# Substitutions in an antibody Fv modelled against a DUF4258 protein

## The starting design

The starting design is an antibody Fv set against a DUF4258 domain-containing protein from Pseudonocardiaceae. All structures and binding outcomes here are computed, and none has been measured.

Target: MYSVVTDSEVVSQLKALPADALRSYDDAVLVLELAPWNGRSYNDEKPDCSMRELVFDNGFGTITYLILEDQREVHVLVVQWLG

Starting design: VH: QVQLTESGPGLVAPSQSLSITCTVSGFSLTDYAVHWVRQPPGKGLEWLVVINTGGSASYNSALKSRLSISKDNSKSQVFLKMNSLQTDDTAMYYCARWFTMDYWGQGTTLTVSS VL: DIELTQSPATLSVTPGDSVSLSCRASQSLLKELHWYQQKSHESPRLLIKYASILESGIPSRFSGSGSGTDFTLSINSVETEDFGMYFCQQNPKLPLTFGGGTKLEIK

Co-folded model of the target and the binder:
């Protein structure tokens, strides 16, 4: 399992989400803890890139994160929500 | 080889309705959101609408009553419909990919002339 | 709506000069600000995402900084291909909005 580390600026973004979107975000965090390499590569031309993206909230949201494999950490860098 | 290509009628009379099409390649519409953005001649950029991976949309509230967006994932096409055209809708219309608008089409010009 | 104010409106420089372009937001964006280049008769091109992350394929002479309400795009040693319009764009609030642009032109 990976430890998920969330930047303080991202915490502020999460507080602005409606409850349903935040629940969907929490489900996506479980994917990051268990299988962070399942997210899409941030760079389409580099499929093994450690910077990755997951979609949440039926496509309204995205999480941009970095996998630090040696540390078993996932760093959430950006959350965007266009709902 | 990510490409977006806009197409439309070019010239339309006021009060008419039109559809503008964004045809995409190099990615799937089930994986990426697509925006429409317009730029009047010599002016800045105005965001219109986004359609997300699941087919739901968020509209610019100032234009929502006149816009609708849809897509056909199997044809790799996104459609913008715009009603009640006026001369100030004259602009270059672009589609752009993803939350960061990382790829843009070349645009299609719409001229609304009485 | 979030208003983005870009300054200066026009910046006249000689190739080799280093420049900074400003974007100021009417409310905090944290780091959710993107920069685009638009050359004459071309579509916009993403340069910098999330205030400071260089897009793949963009020359390293471009950099971005800032957070909150004040953001800067910097070009180290301007090249002839860099002349054109530069726009900032905000995200997190709908409607997404763009700045009015800064024109970078040859002196």
């Amino acid at each position: 399992m990976y430890s998920v580390v969330t930047d303080s600026e991202v915490v502020s973004q999460l507080k602005a989400l409606p409850a349903d979107a935040l629940r969907s975000y929490d489900d996506a965090v479980l994917v990051l803890e268990l299988a962070p390499w399942n997210g899409r590569s941030y760079n389409d031309e580099k499929p093994d890139c450690s910077m990755r993206e997951l979609v949440f909230d039926n496509g309204f949201g995205t999480i941009t994160y970095l996998i630090l494999e040696d540390q078993r950490e996932v760093h959430v860098l950006v959350v965007q929500w266009l709902g | 080889q990510v490409q977006l290509t806009e197409s439309g009628p070019g010239l339309v009379a006021p009060s008419q309705s039109l559809s503008i099409t964004c045809t995409v390649s190099g990615f799937s519409l089930t994986d990426y959101a697509v925006h429409w953005v317009r730029q009047p001649p010599g002016k800045g950029l105005e965001w219109l609408v986004v359609i997300n991976t699941g087919g739901s949309a968020s509209y610019n509230s100032a234009l929502k009553s006149r816009l609708s967006i849809s897509k056909d994932n199997s044809k790799s096409q996104v459609f913008l419909k715009m009603n009640s055209l006026q001369t100030d809708d004259t602009a270059m219309y672009y589609c752009a990919r993803w939350f960061t608008m990382d790829y843009w089409g070349q645009g299609t010009t719409l001229t609304v002339s009485s | 709506d979030i208003e983005l104010t870009q300054s200066p409106a026009t910046l006249s420089v000689t190739p080799g000069d280093s420049v900074s372009l400003s974007c100021r937001a009417s409310q905090s964006l944290l780091k959710e600000l993107h920069w685009y280049q638009q050359k004459s008769h071309e579509s916009p091109r993403l340069l910098i995402k999330y205030a400071s992350i260089l897009e793949s394929g963009i020359p390293s002479r471009f950099s971005g900084s800032g957070s909150g309400t004040d953001f800067t795009l910097s070009i180290n040693s301007v090249e002839t291909e860099d002349f054109g319009m530069y726009f900032c764009q905000q995200n997190p609030k709908l409607p997404l909005t763009f700045g009015g642009g800064t024109k970078l032109e040859i002196k």

Antibody residues are marked HC (heavy chain) or LC (light chain) and numbered sequentially along each chain; unmarked residues belong to the target.

CDR-H3 lies on the target's strands and neighbouring loops. HC Trp98 packs against Arg40, Glu53, Val55 and Thr62, HC Phe99 covers Phe60, Gly61, Thr62, Gln80 and Leu82, and HC Arg97 forms a salt bridge with Asp44. CDR-H2 meets the Asn58–Phe60 loop. The light chain reaches helical Glu9 and Gln13, strand residues Val78 and Gln80, and loop residues Tyr42 and Leu82.

## Round 1: HC Ser58 to Asn, LC Glu32 to Leu

This pair ranks worse than the starting design and is dropped. Originally, HC Ser58 in CDR-H2 hydrogen-bonds to the Leu82 backbone, and LC Glu32 in CDR-L1 to Gln13. The variant cannot be placed reliably, so its contacts offer no explanation.

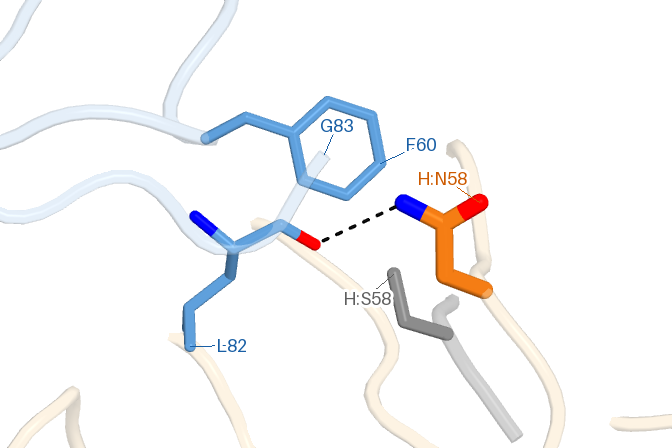
HC Ser58 to Asn beside Phe60, Leu82 and Gly83, with the old side chain gray, the new one orange and target residues blue. Throughout, dashed lines are the polar contacts of just the one model drawn; a bond that most other predictions lack is treated as absent in the text.

## Round 2: HC Ala33 to Ile

Predicted binding is improved, and the substitution is kept. In CDR-H1, alanine makes no steady contact, whereas isoleucine packs on Gly59. HC Asn52 gives up that contact, and HC Thr53 gains a hydrogen bond to the Asn58 backbone. The larger branched side chain probably fills space left open beside the glycine.

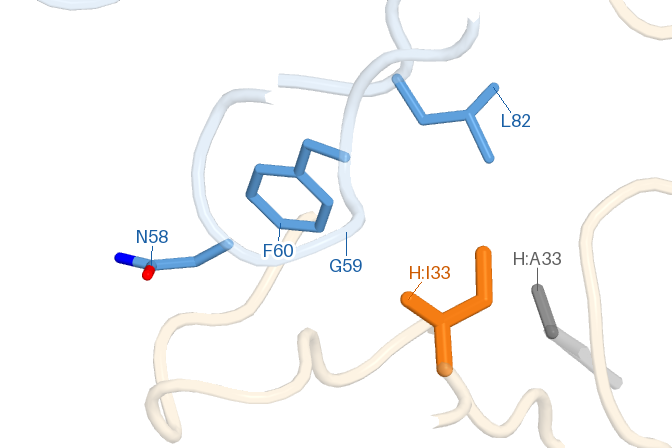
HC Ala33 to Ile with Asn58, Gly59, Phe60 and Leu82.

## Round 3: LC Ile53 to Ser, LC Leu94 to Thr

Together these are expected to reduce affinity, and neither is retained. In CDR-L2, isoleucine packs on Tyr42, which serine only grazes. In CDR-L3, threonine preserves the packing on Leu82. New contacts appear elsewhere with Phe60, Leu82 and Gly83, so lost nonpolar cover on Tyr42 is a plausible, though unisolated, cause.

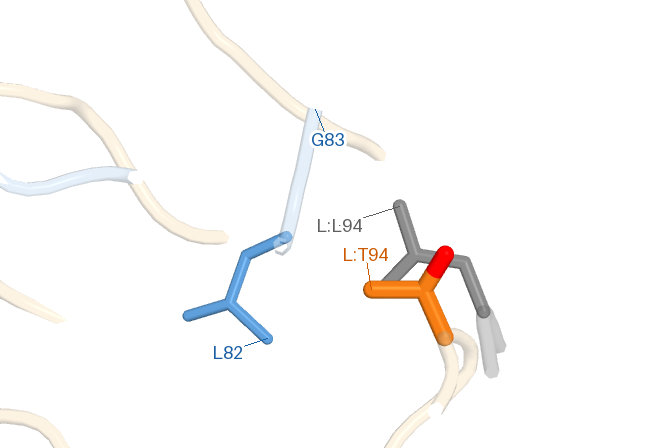
LC Leu94 to Thr beside Leu82 and Gly83.

## Round 4: HC Asn52 to Gly

The variant ranks worse than the best design so far and is set aside. This CDR-H2 asparagine rests against Asn58 and Phe60, while glycine hardly reaches either. Removing the side chain probably leaves a gap and may loosen the antibody loop.

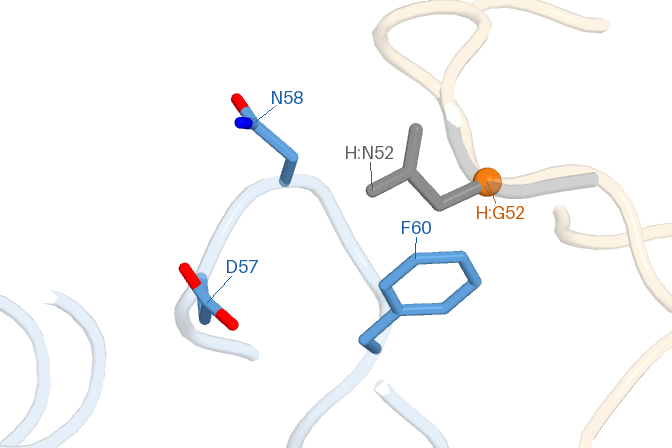
HC Asn52 to Gly near Asp57, Asn58 and Phe60.

## Round 5: LC Ile53 to Leu

Predicted binding is essentially unchanged, so isoleucine stays. Both isomers pack on Tyr42, suggesting that its ring accepts an aliphatic partner of this size with either branching pattern.

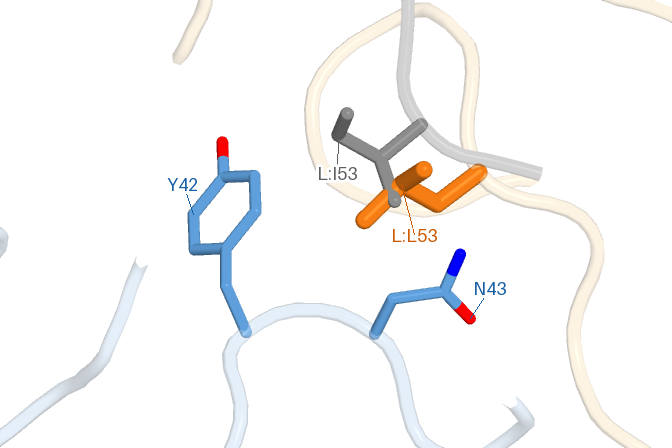
LC Ile53 to Leu beside Tyr42 and Asn43.

## Round 6: HC Phe99 to Tyr, LC Lys49 to Tyr

The pair ranks about level with the best design so far and is not adopted. HC Tyr99 hydrogen-bonds to the Gly59 and Gly61 backbones and still packs on Thr62 and Leu82, but loses the phenylalanine's packing on Phe60 and Gln80. In the framework, LC Tyr49 bonds to the Tyr42 and Asp44 backbones, which lysine scarcely contacts. The new bonds may merely offset lost packing and the cost of shedding water.

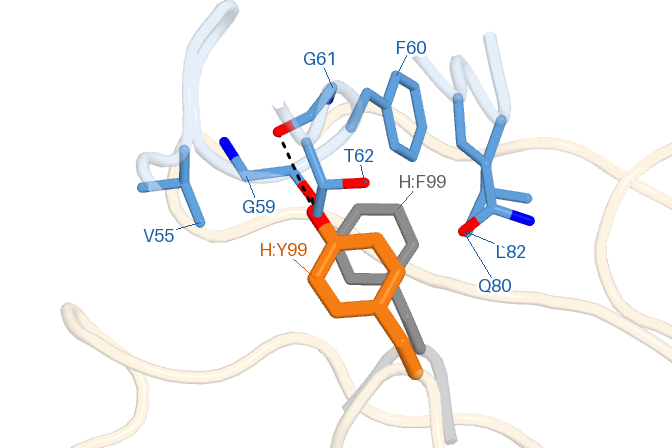
HC Phe99 to Tyr among Gly59, Phe60, Gly61, Thr62, Gln80 and Leu82.

## Round 7: LC Leu94 to Asn

This leaves predicted binding about the same and is not carried forward. Asparagine gives up most of the leucine's contact with Leu82, while HC Ser58 gains packing on Phe60. Either the lost contact matters little or the new one compensates.

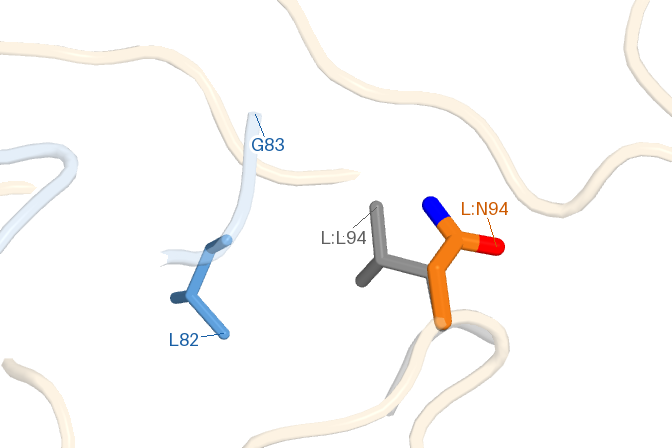
LC Leu94 to Asn next to Leu82 and Gly83.

## Round 8: HC Trp98 to Ser, HC Phe99 to Leu

The combination is predicted to diminish binding sharply and is discarded. It removes both CDR-H3 rings, the tryptophan lying on Arg40 and Val55 and the phenylalanine spanning Gly59–Thr62, Gln80 and Leu82. No dependable pose emerges. Losing so much central surface may be responsible, but the two effects cannot be separated.

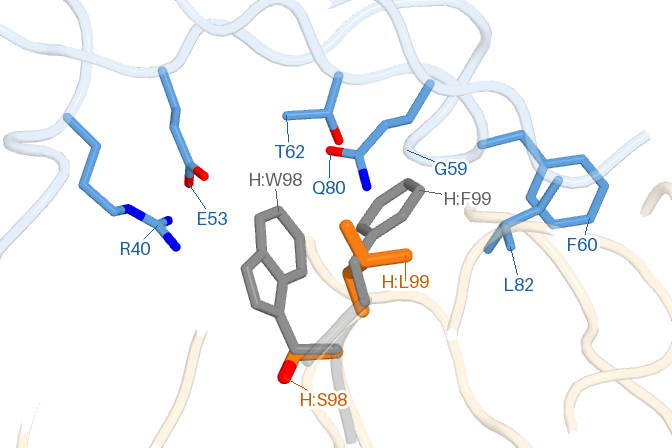
HC Trp98 to Ser and HC Phe99 to Leu with Arg40, Phe60, Thr62, Gln80 and Leu82.

## Round 9: HC Asn52 to Ile, HC Phe99 to Asn

This variant ranks far worse and is dropped. It alters two residues that pack on Phe60, making the CDR-H2 position nonpolar and the CDR-H3 position smaller and polar. Its placement is too uncertain to assign the loss to either substitution.

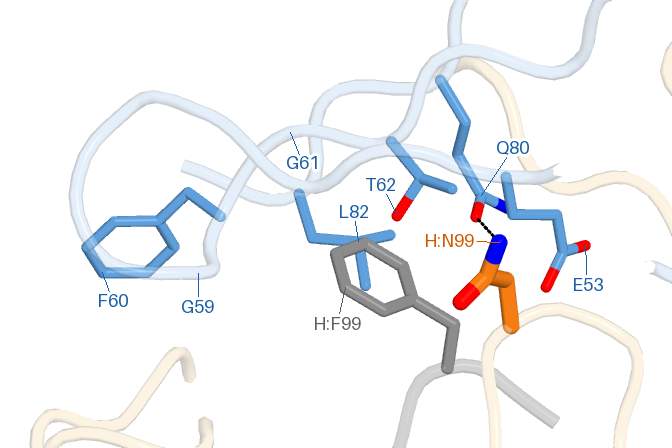
HC Phe99 to Asn near Gly59, Phe60, Thr62, Gln80 and Leu82.

## Round 10: HC Ser58 to Phe, HC Phe99 to Gly, LC Leu30 to Tyr, LC Ser56 to His

Predicted binding is greatly reduced, and all four are rejected. The central HC Phe99 side chain disappears, and rings replace two serines: HC Ser58, bonded to the Leu82 backbone, and LC Ser56 in CDR-L2, bonded to Glu45. LC Leu30 in CDR-L1 only brushes Glu9 and Gln13 beforehand. Without a credible pose, the cause remains open.

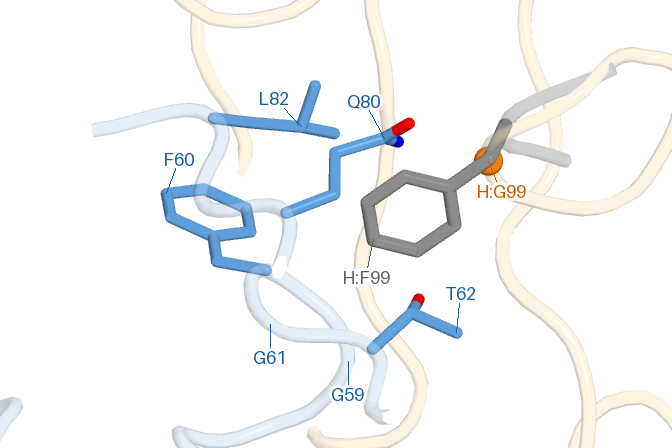
HC Phe99 to Gly with Gly59, Phe60, Gly61, Thr62, Gln80 and Leu82.

## Round 11: HC Asn52 to Trp, HC Gly54 to Glu

These are expected to reduce affinity substantially and are not kept. In CDR-H2, the asparagine packs on Asn58 and Phe60, and the glycine lightly touches Asn58. Tryptophan could crowd this loop and glutamate could be repelled by Asp57, but no reliable structure supports either idea.

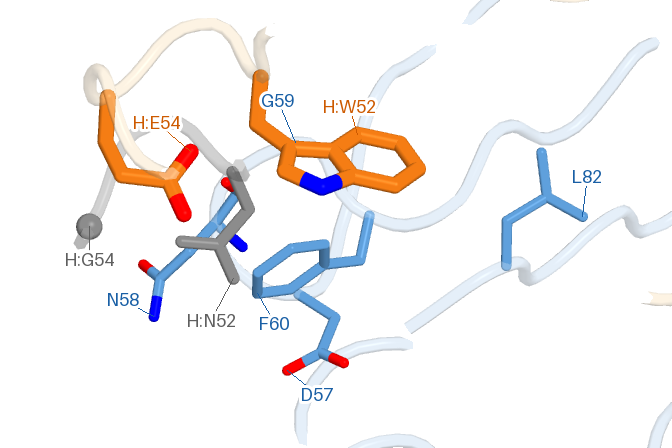
HC Asn52 to Trp and HC Gly54 to Glu by Asp57, Asn58, Gly59 and Phe60.

## Round 12: HC Thr53 to Leu, LC Glu32 to Leu

The pair ranks better and becomes the best design so far. HC Leu53 in CDR-H2 loses the threonine's side-chain hydrogen bond but keeps the backbone-to-backbone bond with Asn58 and extends its packing to Gly59. LC Leu32 packs on Val78 and Gln80, which glutamate only skims. HC Ser58 also gains packing on Phe60, and LC Leu30 on Gln13. Added nonpolar contact probably helps, although LC Leu32 also appears in the losing pair of round 1 and cannot be credited alone.

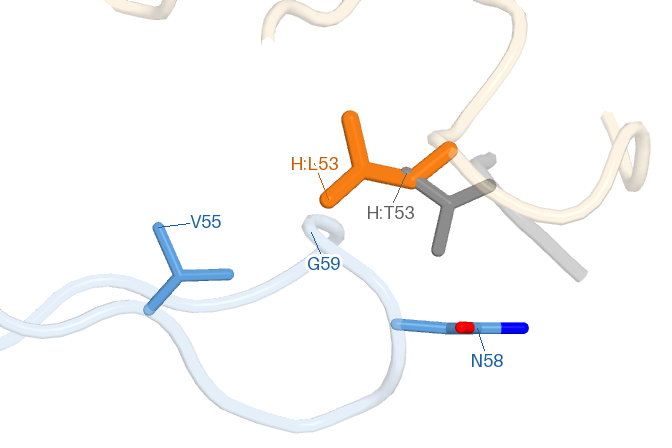
HC Thr53 to Leu beside Val55, Asn58 and Gly59.

## Round 13: HC Ile33 to Met, HC Ser56 to Phe, LC Tyr50 to Glu, LC Pro92 to Phe

Predicted binding is effectively unchanged, and none is adopted. HC Met33 packs on Leu82 instead of Gly59. HC Phe56 in CDR-H2 adds Asn58 to the serine's Phe60 contact, while HC Leu53 loses its packing on Asn58. LC Glu50 in CDR-L2 keeps the Val78 and Gln80 contacts and adds a hydrogen bond to Tyr42. LC position 92 in CDR-L3 stays marginal, brushing Gln13 instead of Trp81. The gains and losses appear to cancel.

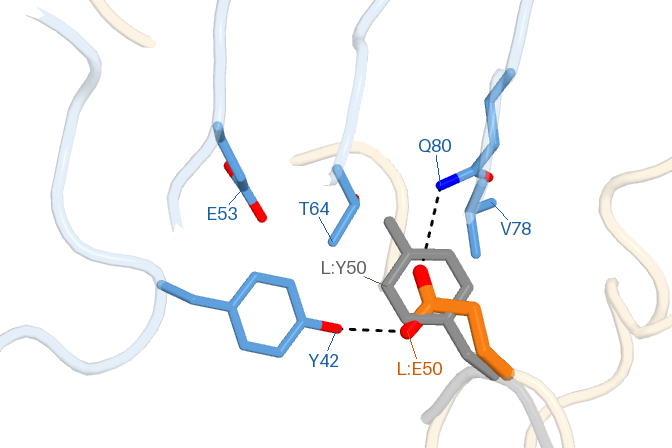
LC Tyr50 to Glu with Tyr42, Val78 and Gln80.

## Round 14: LC Tyr50 to His, LC Asn91 to Ser

This combination is predicted to boost binding, and both are carried forward. LC His50 leaves Val78 and Gln80 to pack on and hydrogen-bond with Tyr42. In CDR-L3, LC Ser91 retains the asparagine's hydrogen bond to Gln80 and adds another through its own backbone, perhaps because the shorter side chain allows a closer approach. HC Ser58 loses its Phe60 packing. Either substitution could account for the gain.

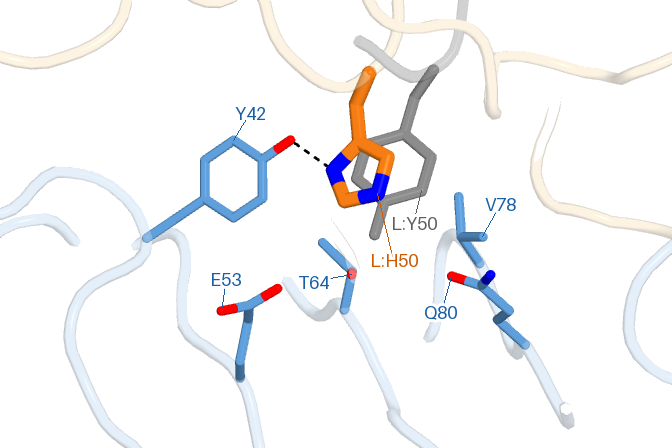
LC Tyr50 to His with Tyr42, Val78 and Gln80.

## Round 15: HC Ala57 to Met, LC Leu94 to Tyr

The design ranks much worse, so both are dropped. HC Ala57 in CDR-H2 lies at the fringe of Phe60, and LC Leu94 packs on Leu82. Both replacements are larger and might crowd this edge, but the modelled arrangement is too doubtful to tell.

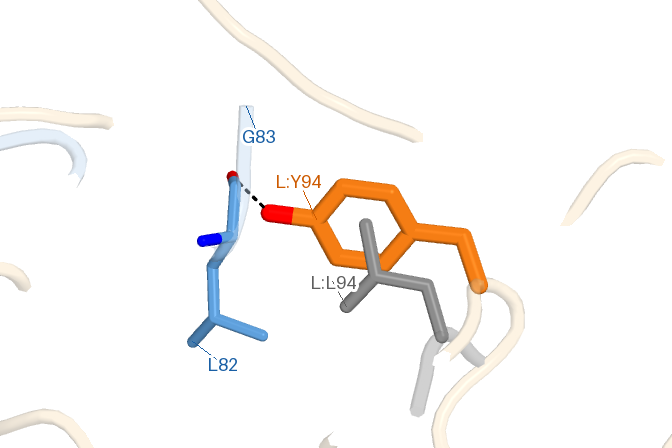
LC Leu94 to Tyr near Leu82 and Gly83.

## Round 16: HC Leu53 to Gln

Predicted binding is strongly reduced, and leucine stays. Glutamine still packs on Gly59 but loses both the packing and the backbone hydrogen bond with Asn58. Threonine and leucine each maintain those contacts, suggesting that the longer polar side chain disturbs the pairing of the two loops.

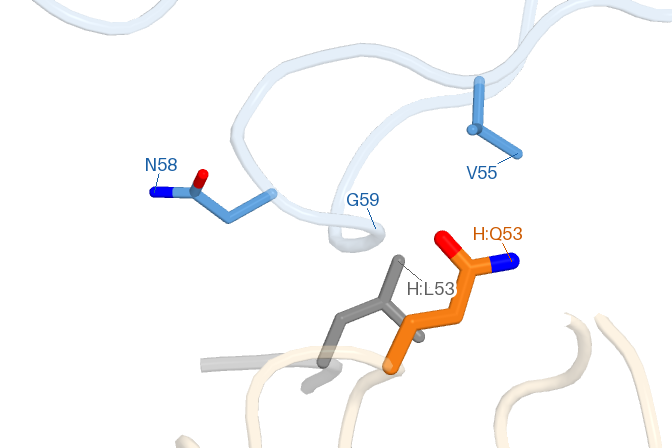
HC Leu53 to Gln beside Val55, Asn58 and Gly59.

## Round 17: HC Ser58 to Asn, HC Phe99 to Asn, LC Leu30 to Ile, LC His50 to Tyr

Together these are expected to enhance affinity, and all four are kept. HC Asn58 retains the bond to the Leu82 backbone and adds packing on Phe60. HC Asn99 trades broad aromatic contact for packing on Thr62, a hydrogen bond to it, and a bond from its own backbone to Gln80. LC Ile30 packs on Glu9 and Gln13 as leucine does, and LC Tyr50 returns from Tyr42 to Val78 and Gln80.

Nearby, LC His34 gains a hydrogen bond to Gln80 and HC Val50 packs on Phe60, while HC Ser56, LC Leu32 and LC Lys49 lose packing on Phe60, Val78 and Tyr42, respectively. The smaller HC Asn99 may let polar partners gather around Gln80. Both new asparagines appear in earlier losing combinations (rounds 1 and 9), so their value may depend on their surroundings.

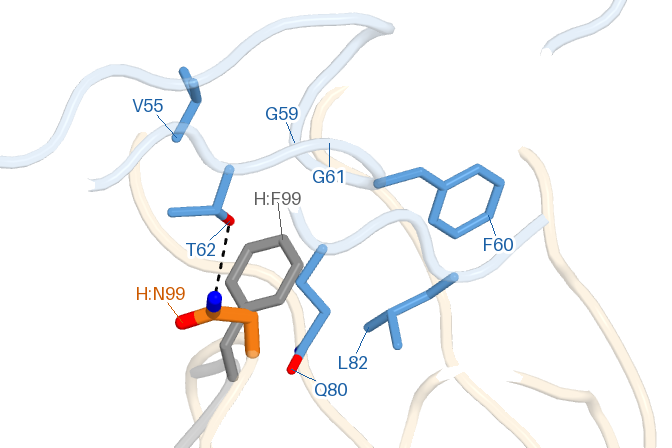
HC Phe99 to Asn among Gly59, Phe60, Thr62, Gln80 and Leu82.

## The final design

The round 17 design is the best overall and ranks far better than the start, with a confidently predicted interface. Its substitutions are HC Ile33, HC Leu53, HC Asn58, HC Asn99, LC Ile30, LC Leu32 and LC Ser91.

Final design: VH: QVQLTESGPGLVAPSQSLSITCTVSGFSLTDYIVHWVRQPPGKGLEWLVVINLGGSANYNSALKSRLSISKDNSKSQVFLKMNSLQTDDTAMYYCARWNTMDYWGQGTTLTVSS VL: DIELTQSPATLSVTPGDSVSLSCRASQSLIKLLHWYQQKSHESPRLLIKYASILESGIPSRFSGSGSGTDFTLSINSVETEDFGMYFCQQSPKLPLTFGGGTKLEIK

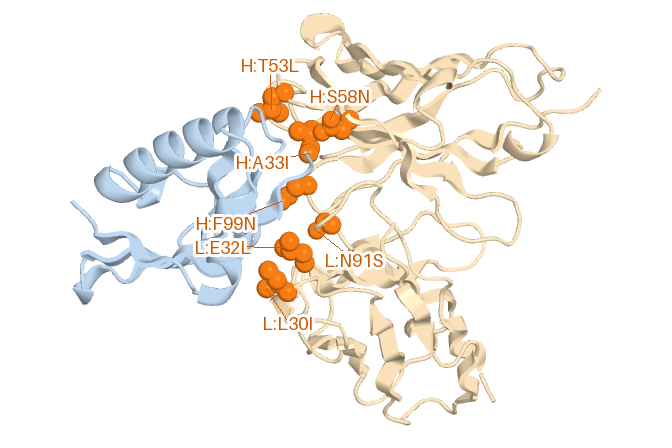
The final complex, with the target pale blue, the antibody pale orange and side chains that differ from the start as orange spheres.

## What the target wants from a binder

The predictions favor close packing on the Asn58–Phe60 loop: isoleucine at HC 33, asparagine at HC 52, and a residue such as leucine at HC 53 that preserves the backbone bond to Asn58. These are the best-isolated preferences.

On the strands, the favored design offers Gln80 hydrogen-bonding partners in HC Asn99, LC His34 and LC Ser91, flanked by packing from LC Leu32 and LC Tyr50. It retains HC Trp98 on Arg40 and Val55, an aliphatic residue at LC 53 on Tyr42, and a small polar residue at HC 58 for the Leu82 backbone.

The predictions argue against glycine at HC 52 and glutamine at HC 53. Less certainly, because they occur only in combinations, they also disfavor removing both CDR-H3 rings, shrinking LC 53, and adding bulk at HC 52, HC 54, HC 57 or LC 94.